Biochemist: The target is a putative quinol monooxygenase from Rhizobium: MVRLKIHPGKLDEFKRIAADSIRVAREKDTGTIRYDIFLNDNETEAVVYEEFANPAARLEHLANLDGNVAGMLAIVDMQAVVSF

The starting nanobody, numbered sequentially, is: QVQLQESGGGLVQAGGSLRLTCALSERSSSIYNLGWFRQPPGKEREFVASLVVKDGITHYTDSVKGRFTISRDNAENTLYLQMNSLKTEDTAVYYCAAFDINVLNGLNGYSYWGQGTQVTVSS

Predicted structure:
């Protein structure tokens, strides 16, 4: 689980990148078991739930996201989160 | 383990320019992004610019677009931030950072951080 704090004024961009990232995981990933993104009630923070079959599946997922990783990192603050 | 070292900070007049340099101690194929952050006096650390290692695509925070340029040497162990048209609001400690896809626990957006270099813009 990864917690994100969305930069002020970047919600619409966040939603576009998030929607595209979910589509990429569904359409291109072969070993991604779960990839879900949830906004809190006031849409200032998000939680990403991700589960991969193995370490290679995670690397495949990051490669398929391509520029979406960098685009997301530019508009959020990512908090350290331990896997559950 | 990658160590990052910033240099090039200093005192500069508003409207002036500075070039920050970040030396990385080694290459790693697992580093996907390189970035610059800054911490203004009394404020939290904020994103400035990033560069995707694979294809060189860049991102900038809105307040620096058109004034700052992130770049990387062909030697690929050095990250730069060219800062033009500096404003007093750009005064901050500047940090370089690297995102390593293999660093899973304790992640704070980016995995490795430099010690920072002070930039002071006077009016």

Structural biologist: All the structures and binding effects we discuss are computed, and none is measured.

Biochemist: What happens with Y32I and Y110I? The nanobody's Tyr32, in CDR1, rests against target Leu62, and its Tyr110, in CDR3, grazes target Leu73.

Structural biologist: Predicted affinity decreases sharply, and no reliable binding pose emerges. Each substitution removes a ring and a hydroxyl, but this mutant cannot tell us which loss matters.

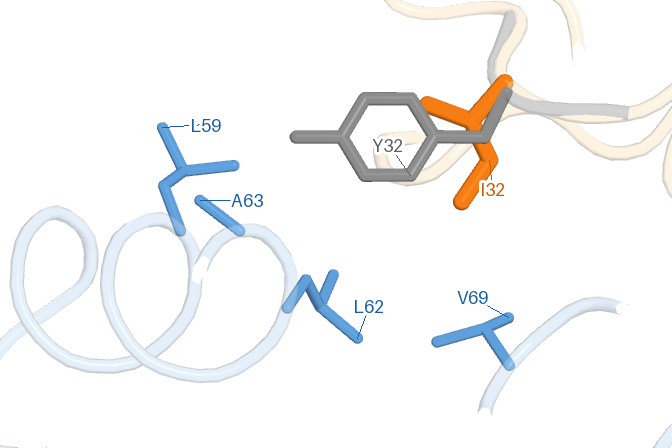
Y32I overlaid on the template's pose near target Leu59, Leu62, Ala63 and Val69, with the old side chain gray, the new one orange and target residues blue. Throughout, dashed lines are the polar contacts of just the one model drawn; a bond that most other predictions lack is treated as absent in the text.

Biochemist: And D55S with N102I? Asp55 in CDR2 sits near the like-charged target Asp66, while Asn102 in CDR3 brushes target Arg58 and Leu59.

Structural biologist: That scores about level with the template, which stays unchanged. Neither new residue keeps a steady contact, although the nanobody's Tyr32 gains packing and a backbone hydrogen bond at target Ala70. The charge repulsion may have cost little to begin with.

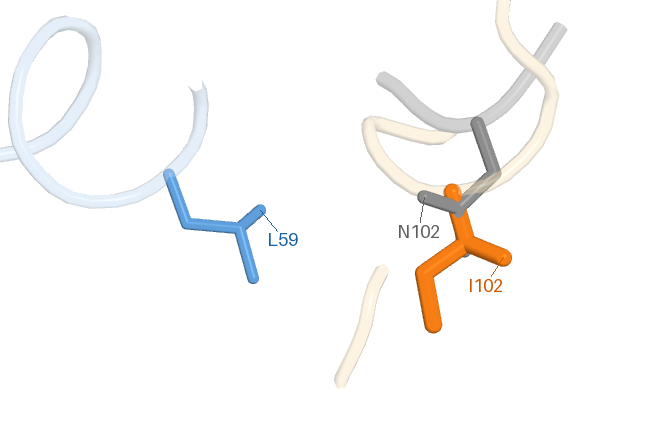
N102I beside target Leu59.

Biochemist: What about Y32F alone, keeping the ring that lies against target Leu62?

Structural biologist: It is predicted to bind worse, and its placement becomes uncertain. Only the hydroxyl is gone, so I infer that a polar group is useful here, though the starting contacts show no partner for it.

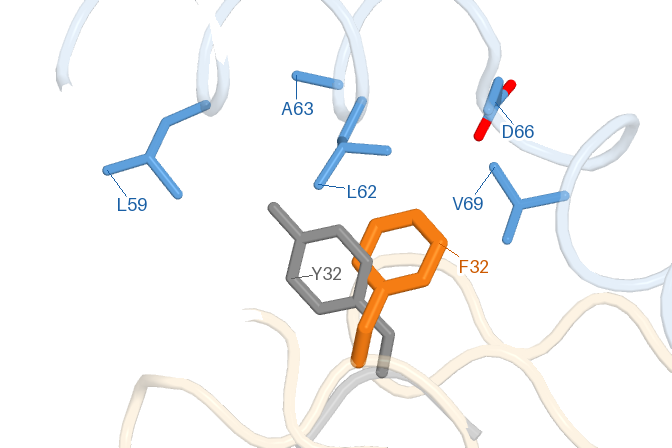
Y32F near target Leu59, Leu62, Ala63, Asp66 and Val69.

Biochemist: Take I101R and G109E, both in CDR3. Ile101 nestles against target Leu59 and Leu62, and its backbone hydrogen-bonds to target Arg58. Gly109 skims target Leu73 and Met78.

Structural biologist: The calculation strongly disfavors them and finds no dependable pose. Both bring charge to hydrophobic surfaces, and the arginine could also repel target Arg58. Either might be responsible.

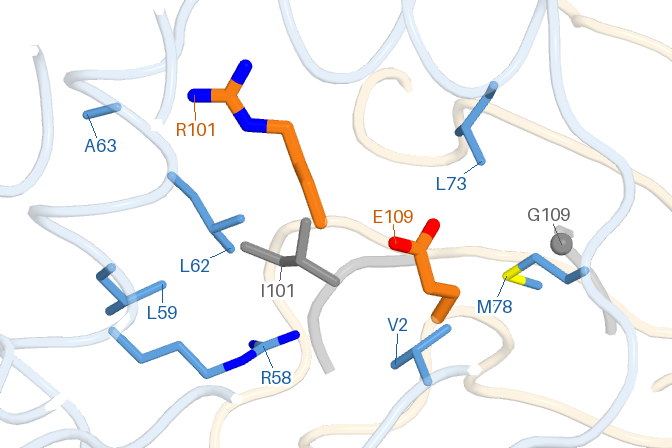
I101R and G109E with target residues including Arg58, Leu59, Leu62, Leu73 and Met78.

Biochemist: How do N33M and L104E fare? Asn33 in CDR1 touches target Ala70, and Leu104 in CDR3 leans on target Arg58.

Structural biologist: Predicted affinity increases greatly, and this mutant becomes the template. Met33 and Glu104 keep those same partners, while the nanobody's Asn108 gains a hydrogen bond to the backbone of target Met78. Methionine plausibly suits the nonpolar alanine better. Glutamate might complement the arginine's charge, but no salt bridge appears, and I cannot divide the credit.

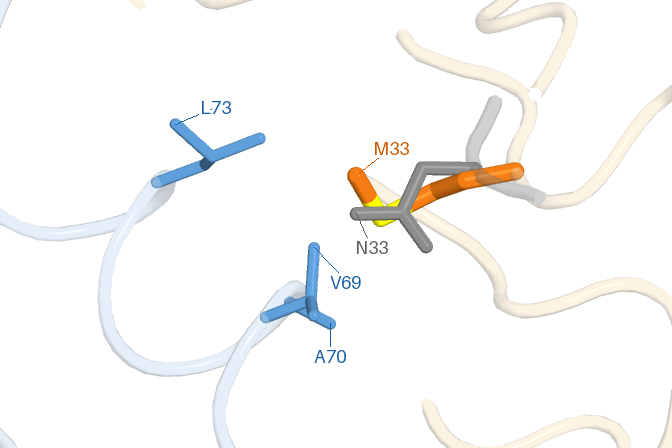
N33M near target Val69, Ala70 and Leu73.

Biochemist: Then M33W with N108Y? Met33 covers target Ala70, and Asn108 in CDR3 both lies against target Met78 and bonds to its backbone.

Structural biologist: This scores far below the template, with no trustworthy pose. Two large rings may crowd the interface, and the asparagine's hydrogen-bonding amide is gone too.

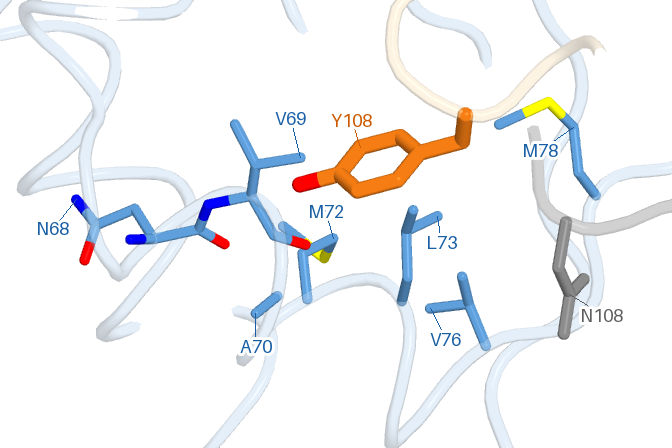
N108Y overlaid on the template's pose near target Met72, Leu73, Val76 and Met78.

Biochemist: Suppose those residues, facing target Ala70 and Met78, shrink instead, with M33V and N108S?

Structural biologist: Predicted binding is again much worse. Val33 touches target Ala70 and Leu73, Ser108 makes a backbone-to-backbone hydrogen bond with target Met78, and Tyr110 settles against target Leu73. However, the nanobody's Tyr32 loses its backbone bond to target Asp66 and its contact with target Val69, and Glu104 leaves target Arg58. The shorter side chains may support neighboring residues less well.

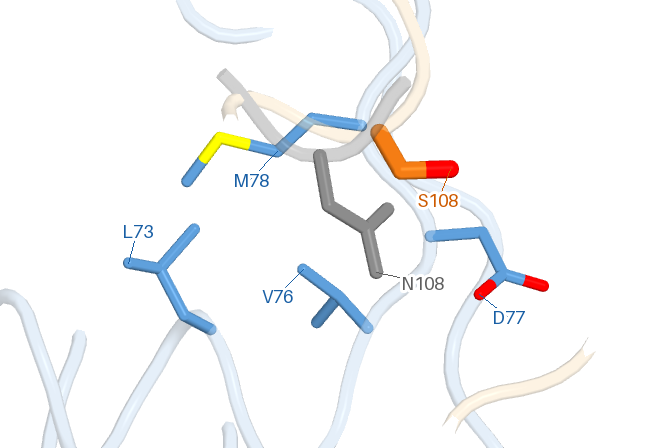
N108S near target Leu73, Val76, Asp77 and Met78.

Biochemist: What of V52Y and G109D? Val52 in CDR2 only just reaches target Ala70, as Gly109 does target Met78.

Structural biologist: The pair is heavily disfavored by the calculation, which cannot place the nanobody with confidence. A light contact need not mean spare room. The tyrosine may be too large, or the aspartate unwelcome beside a methionine.

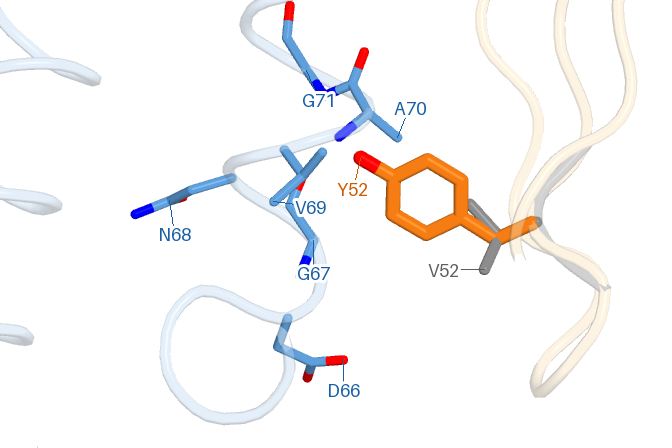
V52Y overlaid on the template's pose near target Asp66, Gly67, Ala70 and Gly71.

Biochemist: And N105Y alone? Asn105 in CDR3 has no lasting contact with the target.

Structural biologist: It scores above the template and replaces it. Tyr105 reaches Val2, Met78 and Val81 on the target's strands, while the nanobody's Glu104 loses contact with target Arg58. The ring probably helps by covering a hydrophobic patch that the small, polar asparagine leaves unused.

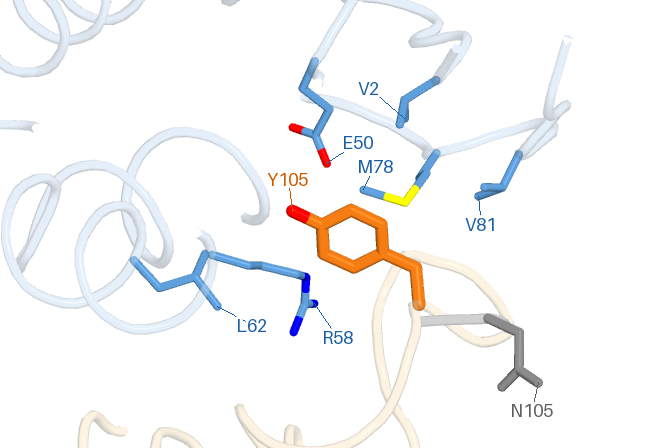
N105Y among target residues including Val2, Met78 and Val81.

Biochemist: What does Y110I do by itself, given that Tyr110 only brushes target Leu73?

Structural biologist: Predicted affinity decreases steeply, and no convincing pose remains. So faint a contact does not explain that. Perhaps the tyrosine supports the shape of CDR3, which a branched isoleucine might distort.

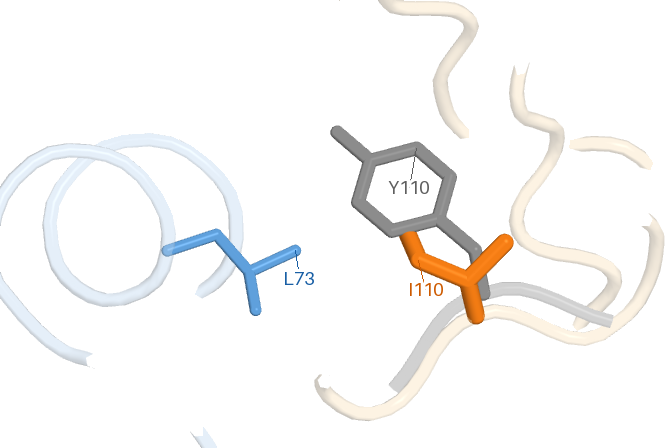
Y110I beside target Leu73.

Biochemist: Consider N108W with G109T. Asn108 bonds to the backbone of target Met78, a residue Gly109 touches lightly.

Structural biologist: That mutant is predicted to bind worse. Trp108 contacts target Val2, Leu4, Val48 and Met72 and hydrogen-bonds to target Glu50. Thr109 meets target Met78, and Leu107 meets target Leu62. But the nanobody's Tyr105 loses target Val2 and Met78, and its Tyr32 loses packing against target Ala70. The new contacts seem to displace more useful ones.

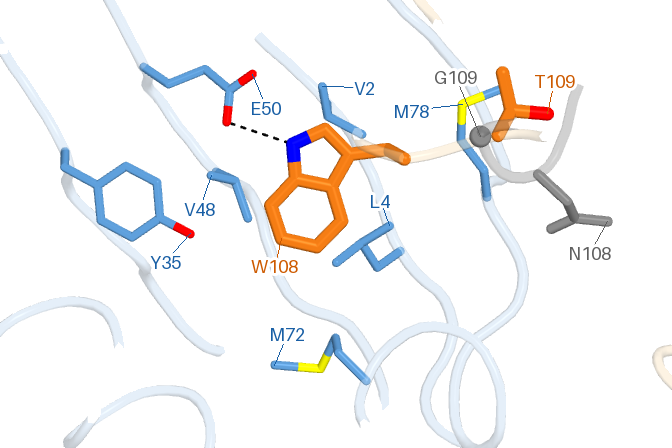
N108W and G109T, with the template overlaid on the new pose, near target Val2, Leu4, Val48, Glu50, Met72 and Met78.

Biochemist: How about V52L and F99Y? Val52 grazes target Ala70, and Phe99 in CDR3 sits against target Val69 and Leu73.

Structural biologist: They score well below the template, a large drop. Tyr99 keeps the same partners, Leu52 skims target Gly67 and Ala70, and Tyr32 no longer presses on that alanine. These modest changes hardly explain the result, though a buried hydroxyl or crowding by the leucine could contribute.

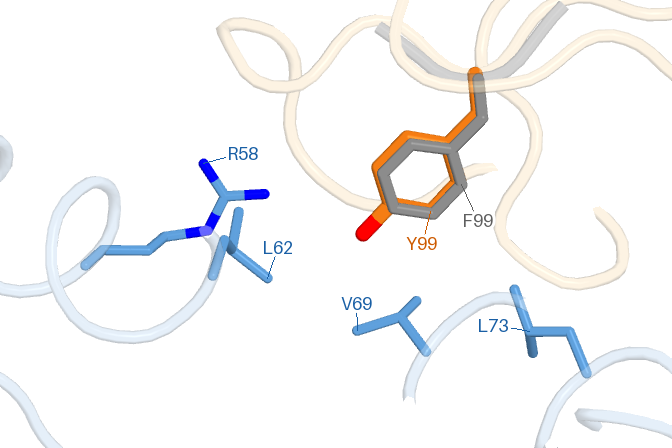
F99Y near target Arg58, Leu62, Val69 and Leu73.

Biochemist: And V103S with N108L? Val103 in CDR3 is in slight contact with target Arg58, and Asn108 has its bond to target Met78.

Structural biologist: The calculation disfavors this mutant, and the pose shifts. Ser103 and the framework's Phe47 make backbone hydrogen bonds with target Arg58 and Asp77 respectively, and Leu108 meets target Val2 and Val48. Again Tyr105 gives up target Val2 and Met78, and Tyr32 slips off target Ala70. As with tryptophan, a hydrophobic residue at nanobody position 108 may compete with Tyr105.

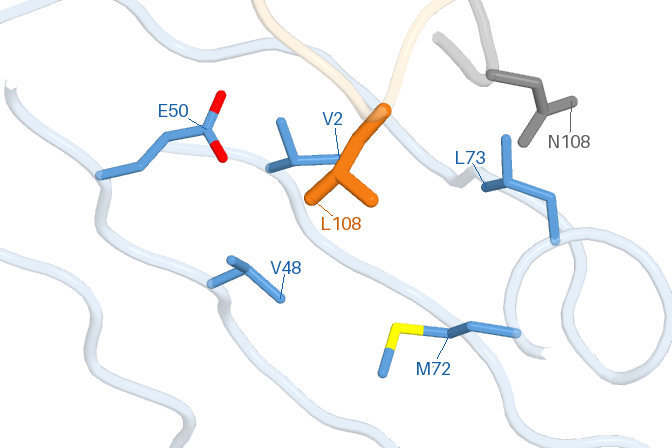
N108L, with the template overlaid on the new pose, near target Val2, Val48, Glu50, Met72 and Leu73.

Biochemist: What about M33W and H59Y? Met33 touches target Ala70, and His59 in CDR2 lies across target Ala70, Gly71 and Ala74.

Structural biologist: Predicted affinity decreases by a wide margin. Trp33 spreads over target Val69, Ala70 and Leu73, and Tyr59 keeps the histidine's partners while bonding to the backbone of target Gly67. The nanobody's Tyr32, though, moves to target Ala63 and loses target Asp66, Val69 and Ala70. The added bulk probably pushes it off that helix surface.

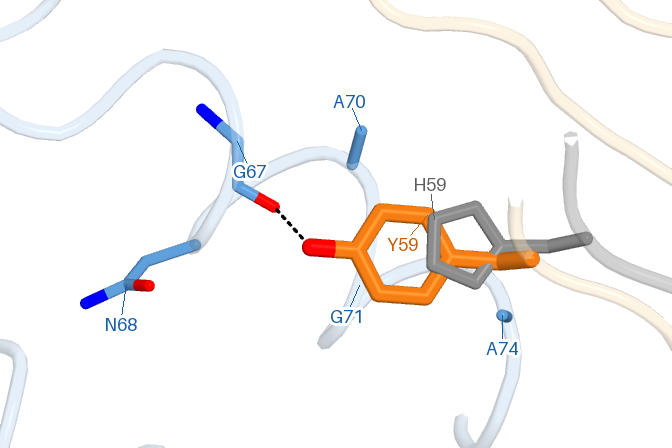
H59Y near target Gly67, Ala70, Gly71 and Ala74.

Biochemist: Then Y32R? In this template, Tyr32 bonds to the backbone of target Asp66 and rests on target Val69 and Ala70.

Structural biologist: Predicted affinity is essentially unchanged, so the template stays. Arg32 lies against target Asp66 and forms a salt bridge with it. In CDR3, Ile101, Asn102 and Val103 gain contacts with target Ala63, Leu59 and Arg58 respectively, while Asn108 loses its bond to target Met78. It looks like an even trade, consistent with position 32 favoring a polar tip.

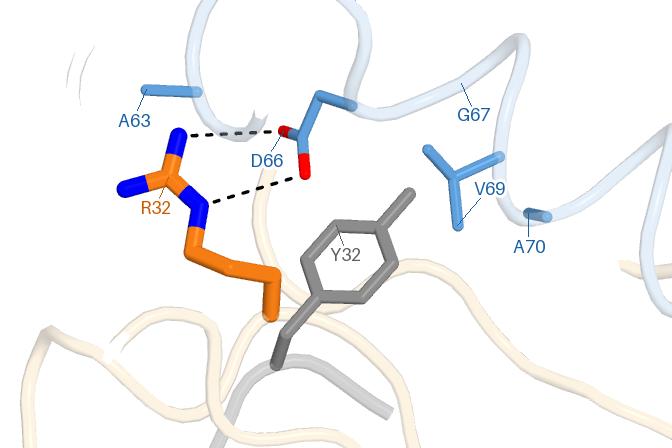
Y32R near target Ala63, Asp66, Val69 and Ala70.

Biochemist: What comes of I101L and N102L? Ile101 touches target Leu59 and Leu62, with its backbone bonded to target Arg58, and Asn102 grazes that same Leu59.

Structural biologist: This mutant is favored by the calculation and becomes the template. Leu101 preserves those contacts, Leu102 settles against target Leu59, and Val103 gains a backbone hydrogen bond to target Arg58. A snugger hydrophobic fit is plausible, but neither substitution is isolated. Isoleucine at 102, paired with D55S, makes no steady contact, so shape or context may matter too.

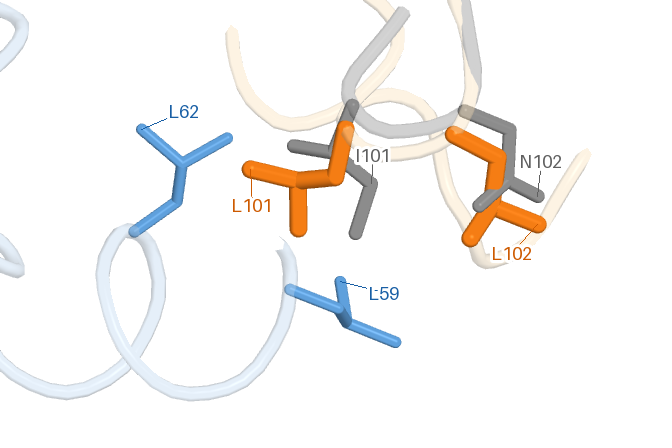
I101L and N102L beside target Leu59 and Leu62.

Biochemist: And F99L with V103Y? Phe99 covers target Val69 and Leu73, and Val103 bonds through its backbone to target Arg58.

Structural biologist: They are predicted to bind far worse. Tyr103 keeps the bond, but Leu99 scarcely reaches the phenylalanine's partners. The nanobody's Leu101 also loses target Leu59, and its Tyr105 loses target Val2. A gap at 99 or bulk at 103 may unsettle the loop.

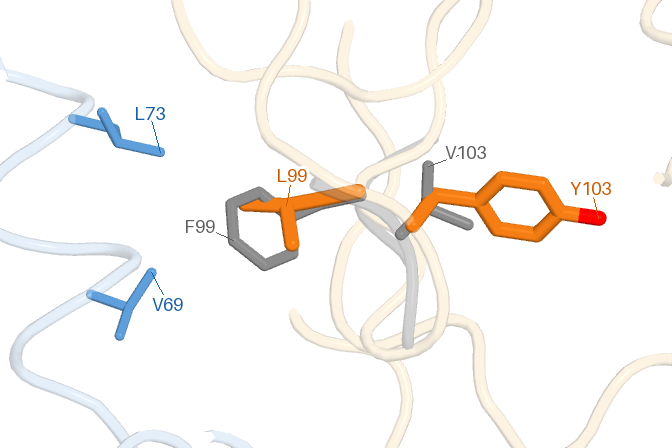
F99L and V103Y with target Val69 and Leu73.

Biochemist: Which design is best overall?

Structural biologist: The one carrying N33M, I101L, N102L, L104E and N105Y. It scores far above the start, with a confidently predicted interface: QVQLQESGGGLVQAGGSLRLTCALSERSSSIYMLGWFRQPPGKEREFVASLVVKDGITHYTDSVKGRFTISRDNAENTLYLQMNSLKTEDTAVYYCAAFDLLVEYGLNGYSYWGQGTQVTVSS

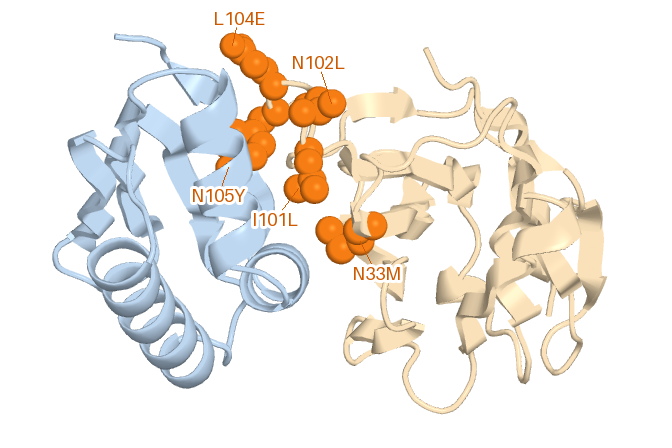
The final complex, with the target pale blue, the nanobody pale orange and the side chains that differ from the start as orange spheres.

Biochemist: So what does this target want from a binder?

Structural biologist: The predictions favor mostly hydrophobic coverage of its helices, supported by hydrogen bonds. Nanobody Leu101 and Leu102 cover target Leu59, and the backbone at 101 and 103 holds target Arg58. Phe99 covers target Val69 and Leu73, while Met33, His59 and Phe47 line the stretch from target Ala70 to Ala74. Position 32 does best with a polar tip toward target Asp66, from tyrosine or arginine. Tyrosine at 105 extends the interface onto target Val2, Met78 and Val81. At the edge, nanobody Asp62 pairs with target Lys10, although nanobody Lys65 brings a like charge close by.

The calculations argue against phenylalanine at 32 and isoleucine at 110. On weaker evidence, from paired substitutions only, they favor keeping Val52, Phe99, Asn108 and Gly109, and avoiding tryptophan at 33 or arginine at 101. Above all, they disfavor extra contacts that come at the expense of the nanobody's Tyr32 or Tyr105.